# Fitting a helical minibinder to a bacterial ASCH domain

The site on this bacterial ASCH domain-containing protein posed a mixed chemical problem. Leucines and other nonpolar side chains lay among charged residues and beside a long loop with exposed backbone. A binder had to cover the greasy patches while leaving the polar groups either in water or paired with hydrogen-bonding partners.

Target sequence: MKHLAIFVGDAIEKILKGEKTIEGRFNIDKILPYNKIQKGDEVLLKQSGRDIIGVIEVENVLFYENLDGEAIGKLRKEYGKELAVGDDFWRQKAKARYASLIFLKCPKRFLAPLKSQKHDRRTWVLLEK

Starting binder, 63 residues: EDEEEIFQYLEEFDALGYQYGDEKYKEARKEFDNMMTLYFSGIMTFEQFKESYKELIEAIEEQ

Predicted complex (target, then binder):
């Protein structure tokens, strides 16, 4: 299965450099990629409003539900380094009830950036093949 | 229409593979396959596909 993940900030560069080895998607509701992404999937990396510049393989996934502030704090302590996000992330996600931790391997930058439509408001897209 | 032209691009790309060698072609082919996936998923328009194809070919030739 292939996915398109849309990022803001510098997350893609951290992934391609190997500094960020876990992508975390924290949400109030059950939305993609929760329960839809699995080991062996591929994730295309799109900068919001710009091109698709690379790909990564999914090594493993962990899904969490019924999160509260204590549980989020434990995830921050255990995975914060690999998530490679700042304090603002944790403040903005403090009310999340669901999380997907996506363990990343084999980051590859594309030979040429791939173009895509720029007005997409989604943050994660499931691609069919 | 556009789908028929996509297959023409695939045939052209495969013909170039004999020129570039297995490793160079194999990596570029994965990127081309992703372009097809993005097009058929509605993420990439046909004009964007053609632009991305041109850039991919240029990148291969510059290596």
């Amino acid at each position: 299965m292939k996915h398109l993940a849309i990022f803001v900030g510098d997350a893609i560069e951290k992934i391609l450099k190997g500094e960020k080895t876990i992508e975390g998607r924290f949400n109030i509701d059950k939305i993609l990629p929760y329960n839809k992404i699995q080991k062996g999937d591929e994730v295309l990396l799109k900068q919001s409003g710009r091109d698709i510049i690379g790909v990564i393989e999914v090594e493993n996934v962990l899904f969490y539900e019924n999160l509260d502030g204590e549980a989020i704090g434990k995830l921050r302590k255990e995975y914060g380094k690999e998530l490679a996000v700042g304090d603002d992330f944790w403040r903005q996600k403090a009310k999340a009830r669901y999380a997907s931790l996506i363990f990343l391997k084999c980051p590859k930058r594309f030979l040429a950036p791939l173009k895509s439509q720029k007005h997409d408001r989604r943050t994660w897209v499931l691609l069919e093949k | 229409e556009d789908e028929e032209e996509i297959f023409q691009y695939l045939e052209e790309f495969d013909a170039l593979g004999y020129q570039y060698g297995d490793e160079k072609y194999k990596e570029a082919r994965k990127e081309f396959d992703n372009m097809m996936t993005l097009y058929f998923s509605g993420i990439m328009t046909f004009e964007q596909f053609k632009e991305s194809y041109k850039e991919l070919i240029e990148a291969i030739e510059e290596q």

Every structure and outcome described here was computed, and none came from a binding measurement.

In the starting model, the binder's helix 2 lay across target strand residues, including L44 and I52, and reached L114 and L127. The connecting loop met target Q117, and helix 3 followed the target's loop from L111 to Q117. A script chose the mutations, making each variant from the best design so far, called the incumbent.

## Helix 2 and the connecting loop

The first variant carried E27Q, at a binder glutamate with no steady target contact. It was predicted to be tolerated, and the starting design remained the incumbent. The glutamine touched target L111, while binder E31 lost its hydrogen bond to the backbone of target A112. The gain and loss may have offset each other.

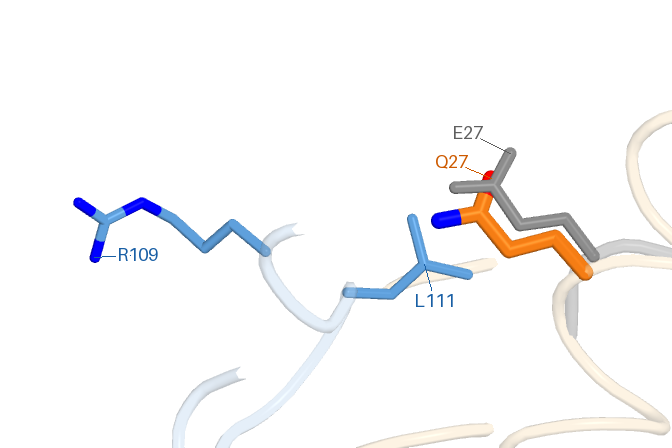
E27Q near target R109 and L111, with the old side chain gray, the new one orange and target residues blue. Each close-up shows one of several predicted models, with close polar atoms joined by dashes; only those that persist from model to model count as bonds in the text.

S41A removed the hydroxyl from a serine that rested against target L127. The variant was expected to bind about as well as the incumbent and was not kept. Alanine preserved the contact, suggesting that the hydroxyl contributed little here.

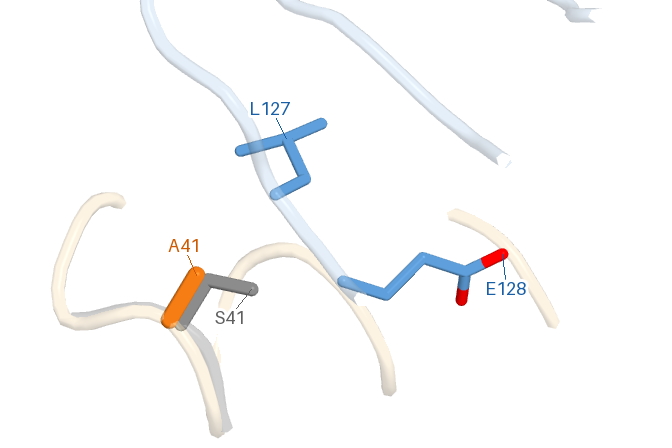
S41A beside target L127 and E128.

In the binder's loop, I43 touched target L4 and formed a backbone-to-backbone hydrogen bond with target Q117. Mutating it, I43E, was predicted to be severely damaging. The variant could not be placed reliably on the target, so its contacts were unknown. Plausibly, a carboxylate was costly to bury where isoleucine had covered a leucine.

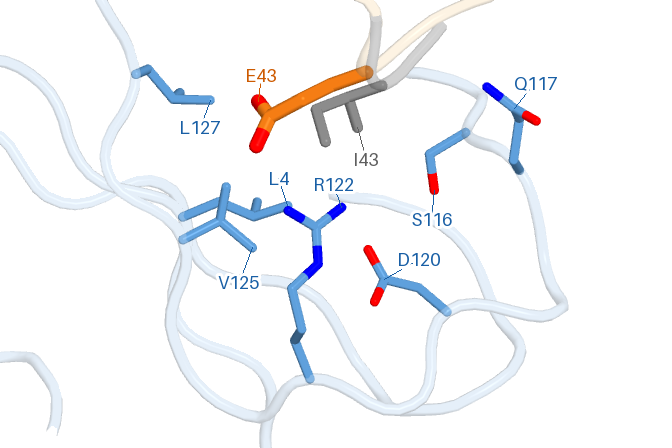
I43E laid onto the incumbent's pose, with target residues including L4, Q117, V125 and L127.

## Around target L111

A59L enlarged a helix 3 alanine that contacted target L111. The result was a poorer predicted binder. Leucine reached both L111 and A112 of the target, and binder E27 also met L111. The added contacts did not explain the decline, although a larger side chain may have crowded a close approach between helix and loop.

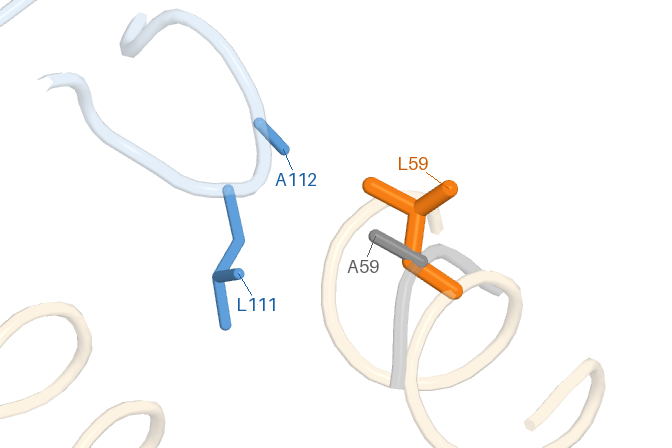
A59L next to target L111 and A112.

E27W put tryptophan in place of the glutamate that lacked a steady partner. Predicted binding was essentially unchanged, and the incumbent stayed. The ring lay against target K108, while binder N34 gained target F110 and binder T37 gained target K2. These additions were perhaps too exposed to matter.

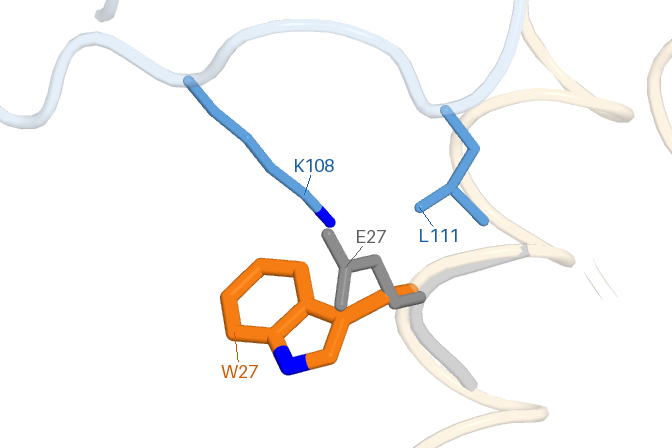
E27W with target K108 and L111.

Binder L56 also leaned on target L111, and the next variant carried L56K. This was predicted to destabilize the complex greatly. Lysine gave up L111 and hydrogen-bonded to the backbone of target A112, while binder T37 picked up target K2. The hydrogen bond probably could not repay the cost of bringing a long, charged side chain into nonpolar surroundings.

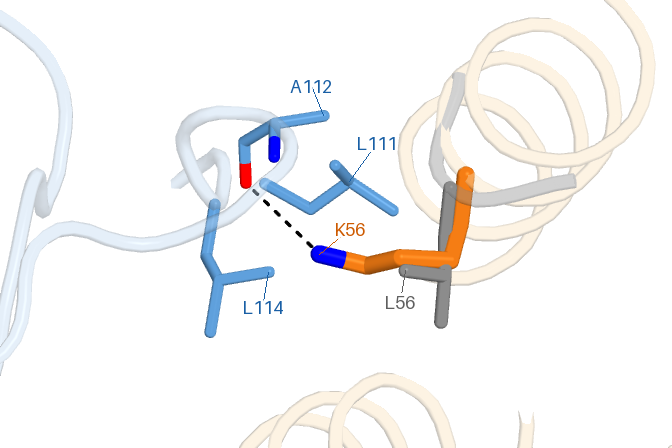
L56K among target L111, A112 and L114.

## Helix 3 along target K115

E51I replaced a glutamate that lay against target K115. It was expected neither to help nor to hurt, and was set aside. Isoleucine kept that contact, so the negative charge seemed unnecessary. Elsewhere, binder E27 formed a salt bridge with target K108, and binder E31 lost its bond to the target's A112 backbone.

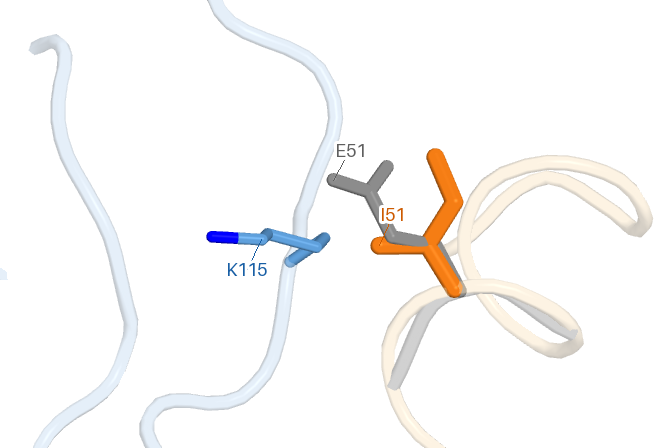
E51I beside target K115.

One turn along, binder E55 formed a salt bridge with target K115. The mutation E55F was predicted to be tolerated, leaving the incumbent in place. Phenylalanine rested against the lysine, with new contacts from binder E27 to target L111 and binder T37 to target K2. Packing might have substituted for the charge pair, or the pair might have been worth little.

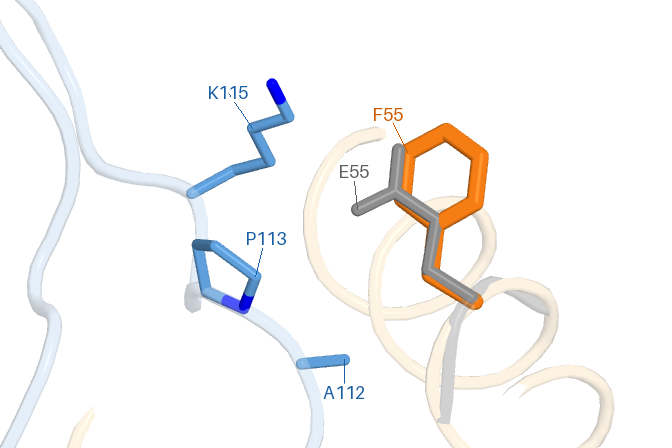
E55F with target A112, P113 and K115.

E55G removed the same salt-bridging side chain altogether. Again the predicted stability of the complex hardly moved, and the variant was not adopted. Glycine only grazed target A112. This favored the second explanation: an exposed salt bridge often contributes little, because water solvates both partners well.

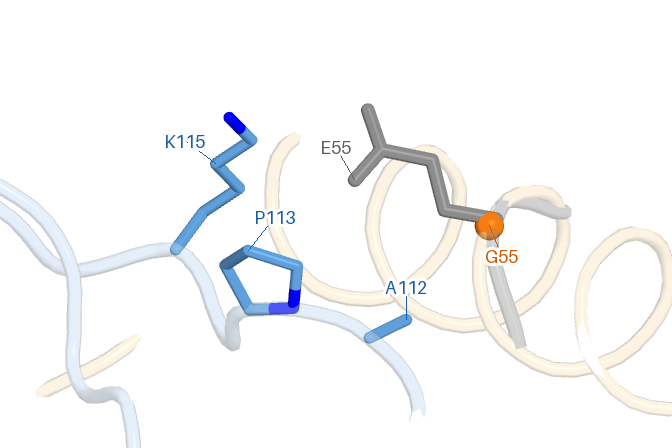
E55G near target A112, P113 and K115.

Binder S52 hydrogen-bonded to the backbone of target K115. The variant with S52N was a better predicted binder and became the incumbent. Asparagine retained the bond and also nestled against target L114 and K115. Binder L38 lost its contact with L114, and binder M44 lost both L114 and K115. The longer side chain probably fitted the target's loop more closely while still satisfying its backbone.

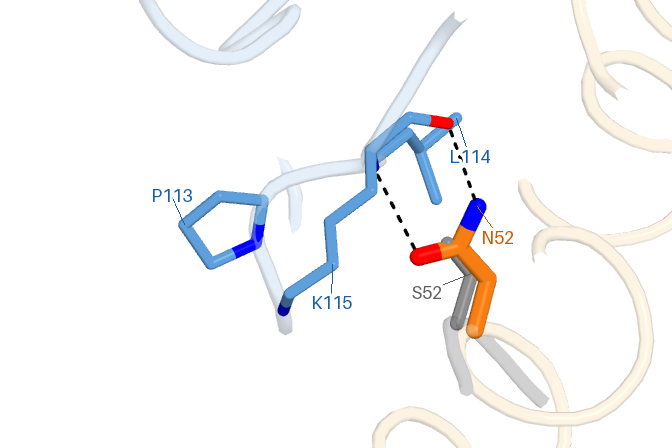
S52N against target P113, L114 and K115.

## The connecting loop and the flanking helices

I43E was then made in the N52 background, again replacing the isoleucine that touched target L4 and bonded through its backbone to target Q117. The variant was expected to be a far weaker binder, and once more no dependable arrangement of the complex emerged. Glutamate has the same backbone groups as isoleucine, so the side chain was the likely cause.

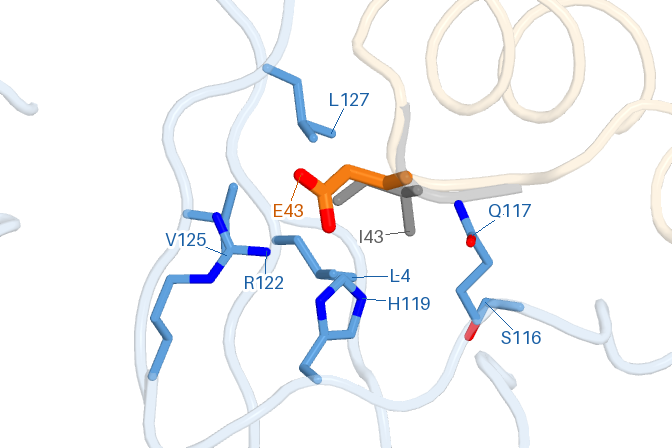
I43E laid onto the N52 incumbent's pose, with target residues including L4, Q117, R122 and L127.

T37L changed a helix 2 threonine that contacted target L127. Its predicted effect was neutral, and it was not carried forward. Leucine touched both K2 and L127 of the target, but binder S41 lost L127. Contact may simply have been redistributed along the helix.

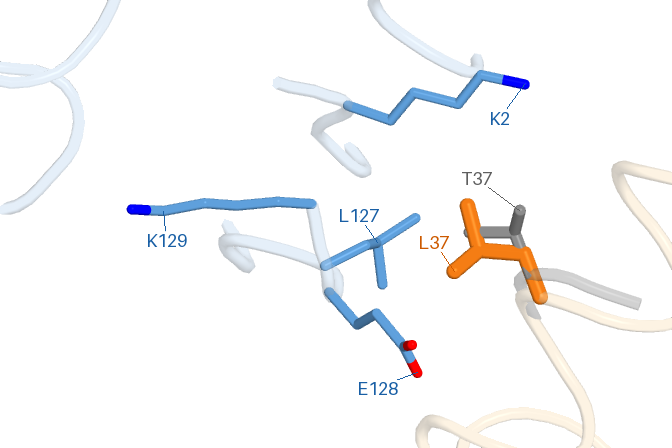
T37L with target K2, L127, E128 and K129.

Near the binder's C-terminus, E61 had no lasting contact with the target. E61L made no appreciable difference to predicted binding, so the incumbent stood. Leucine found no partner either, as would be expected for a position outside the interface.

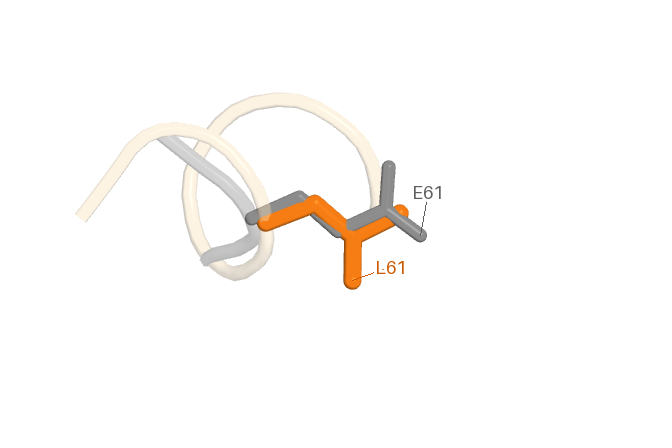
E61L, with no target residue close enough to be drawn.

## Helix 2 over the target's strands

Binder N34 hydrogen-bonded to target K2 and touched target L44. N34Y was predicted to stabilize the complex, and this variant, carrying Y34 and N52, became the incumbent. Tyrosine contacted target K2, E42, L44, V55 and F110, exchanging the hydrogen bond to K2 for one to E42. Binder E31 also gained contact with target L114. Tyrosine probably suited this mixed patch because its ring could cover nonpolar surface while its hydroxyl met a carboxylate.

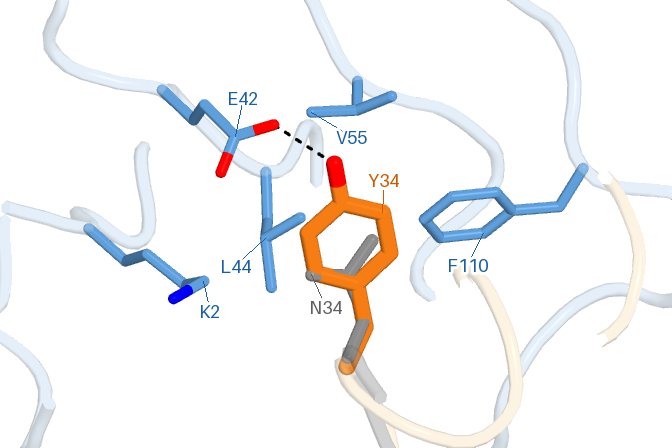
N34Y among target K2, E42, L44, V55 and F110.

## The rim beside target L111

L56Y introduced an aromatic ring where leucine had rested on target L111. It was expected to hurt binding and was dropped. Tyrosine still touched L111, as did binder Q63, but binder E31 lost target L114 and binder T37 lost target K2. Those distant losses suggested that the bulky ring had shifted the binder's seating.

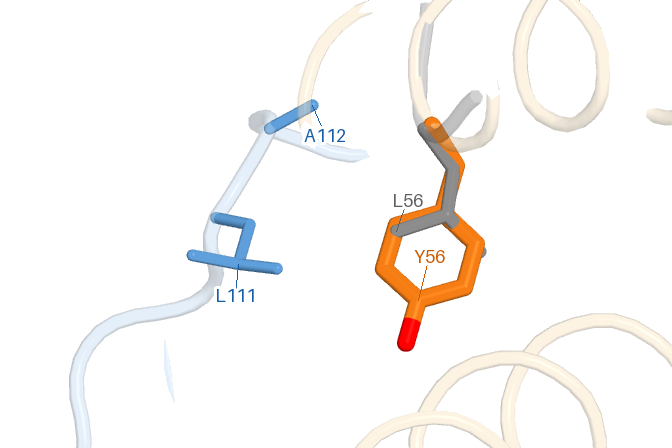
L56Y beside target L111 and A112.

L56V shortened the same leucine next to target L111. This mutation was predicted to be advantageous and joined Y34 and N52 in the new incumbent. Valine only brushed target L111 and A112, but binder I60 now reached L111, and the salt bridge from binder E55 to target K115 disappeared. Together with the lysine and tyrosine variants, this suggested that a compact, nonpolar residue at position 56 let helix 3 settle against the loop.

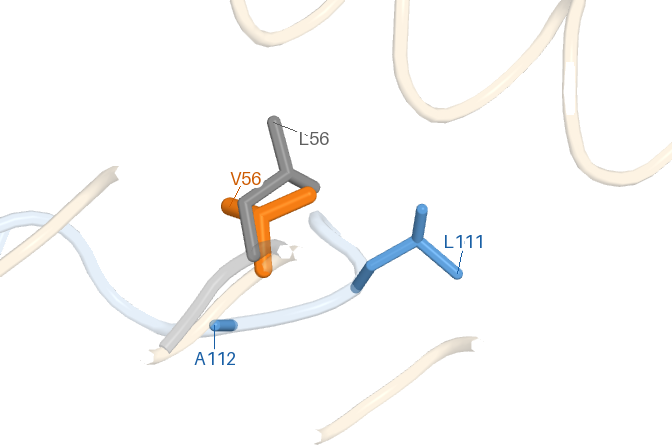
L56V beside target L111 and A112.

In this incumbent, binder E27 touched target L111. Mutating it, E27F, gave a poorer predicted binder, which was not kept. Phenylalanine spread across target K108, R109, F110 and L111, and the salt bridge from binder E55 to target K115 returned. The contacts did not explain the outcome. Size alone was no clear explanation either, since tryptophan had been tolerated here, albeit in the starting background.

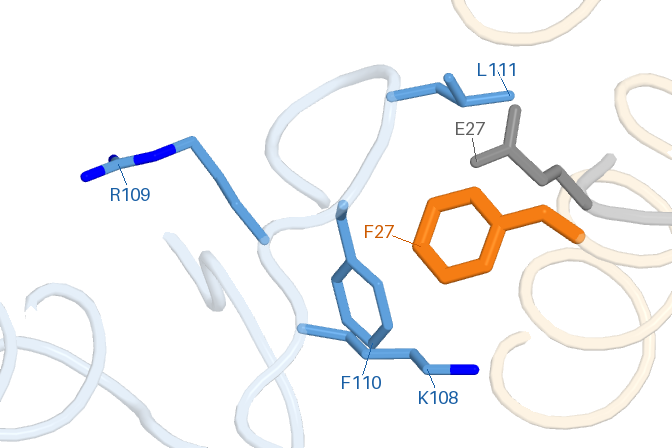
E27F with target K108, R109, F110 and L111.

## The whole interface

The best design combined N34Y, S52N and L56V. It was expected to be a far stronger binder than the starting design, and its interface was modelled with confidence.

Final binder: EDEEEIFQYLEEFDALGYQYGDEKYKEARKEFDYMMTLYFSGIMTFEQFKENYKEVIEAIEEQ

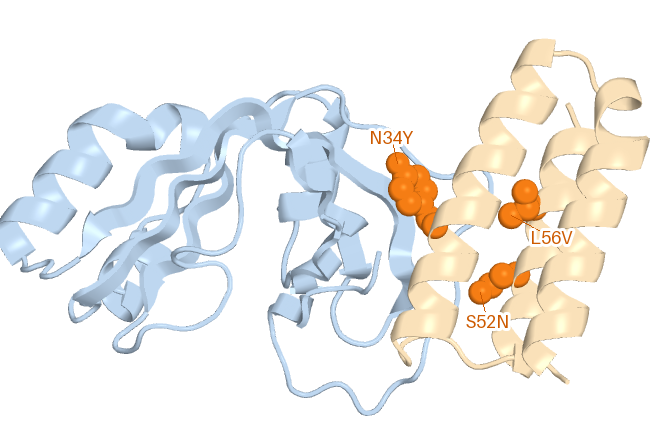
The final complex, with the target pale blue, the binder pale orange and side chains that differ from the start shown as orange spheres.

For this target, the predictions favored tyrosine at binder position 34, covering target L44, V55 and F110 and hydrogen-bonding to target E42. At binder position 52 they favored asparagine, which combined close packing with a bond to the target's K115 backbone. Beside target L111 they preferred small nonpolar side chains, with valine at binder position 56 and alanine at 59. At binder position 43 they favored keeping isoleucine against target L4, although glutamate was the only alternative tried.

Binder E31 and Q48 supplied further hydrogen bonds to the target's loop backbone, while binder M35 and L38 covered nonpolar surface. These positions were never mutated, so their importance rested on modelled contacts alone. Binder positions 37, 41, 51, 55 and 61 accepted the substitutions tried without predicted gain.

The predictions argued most strongly against glutamate at binder position 43 and lysine at 56, and also against tyrosine at 56, leucine at 59 and phenylalanine at 27. Extra contacts alone were a poor guide: the favored side chains appeared to match both the space available and the polar groups around it.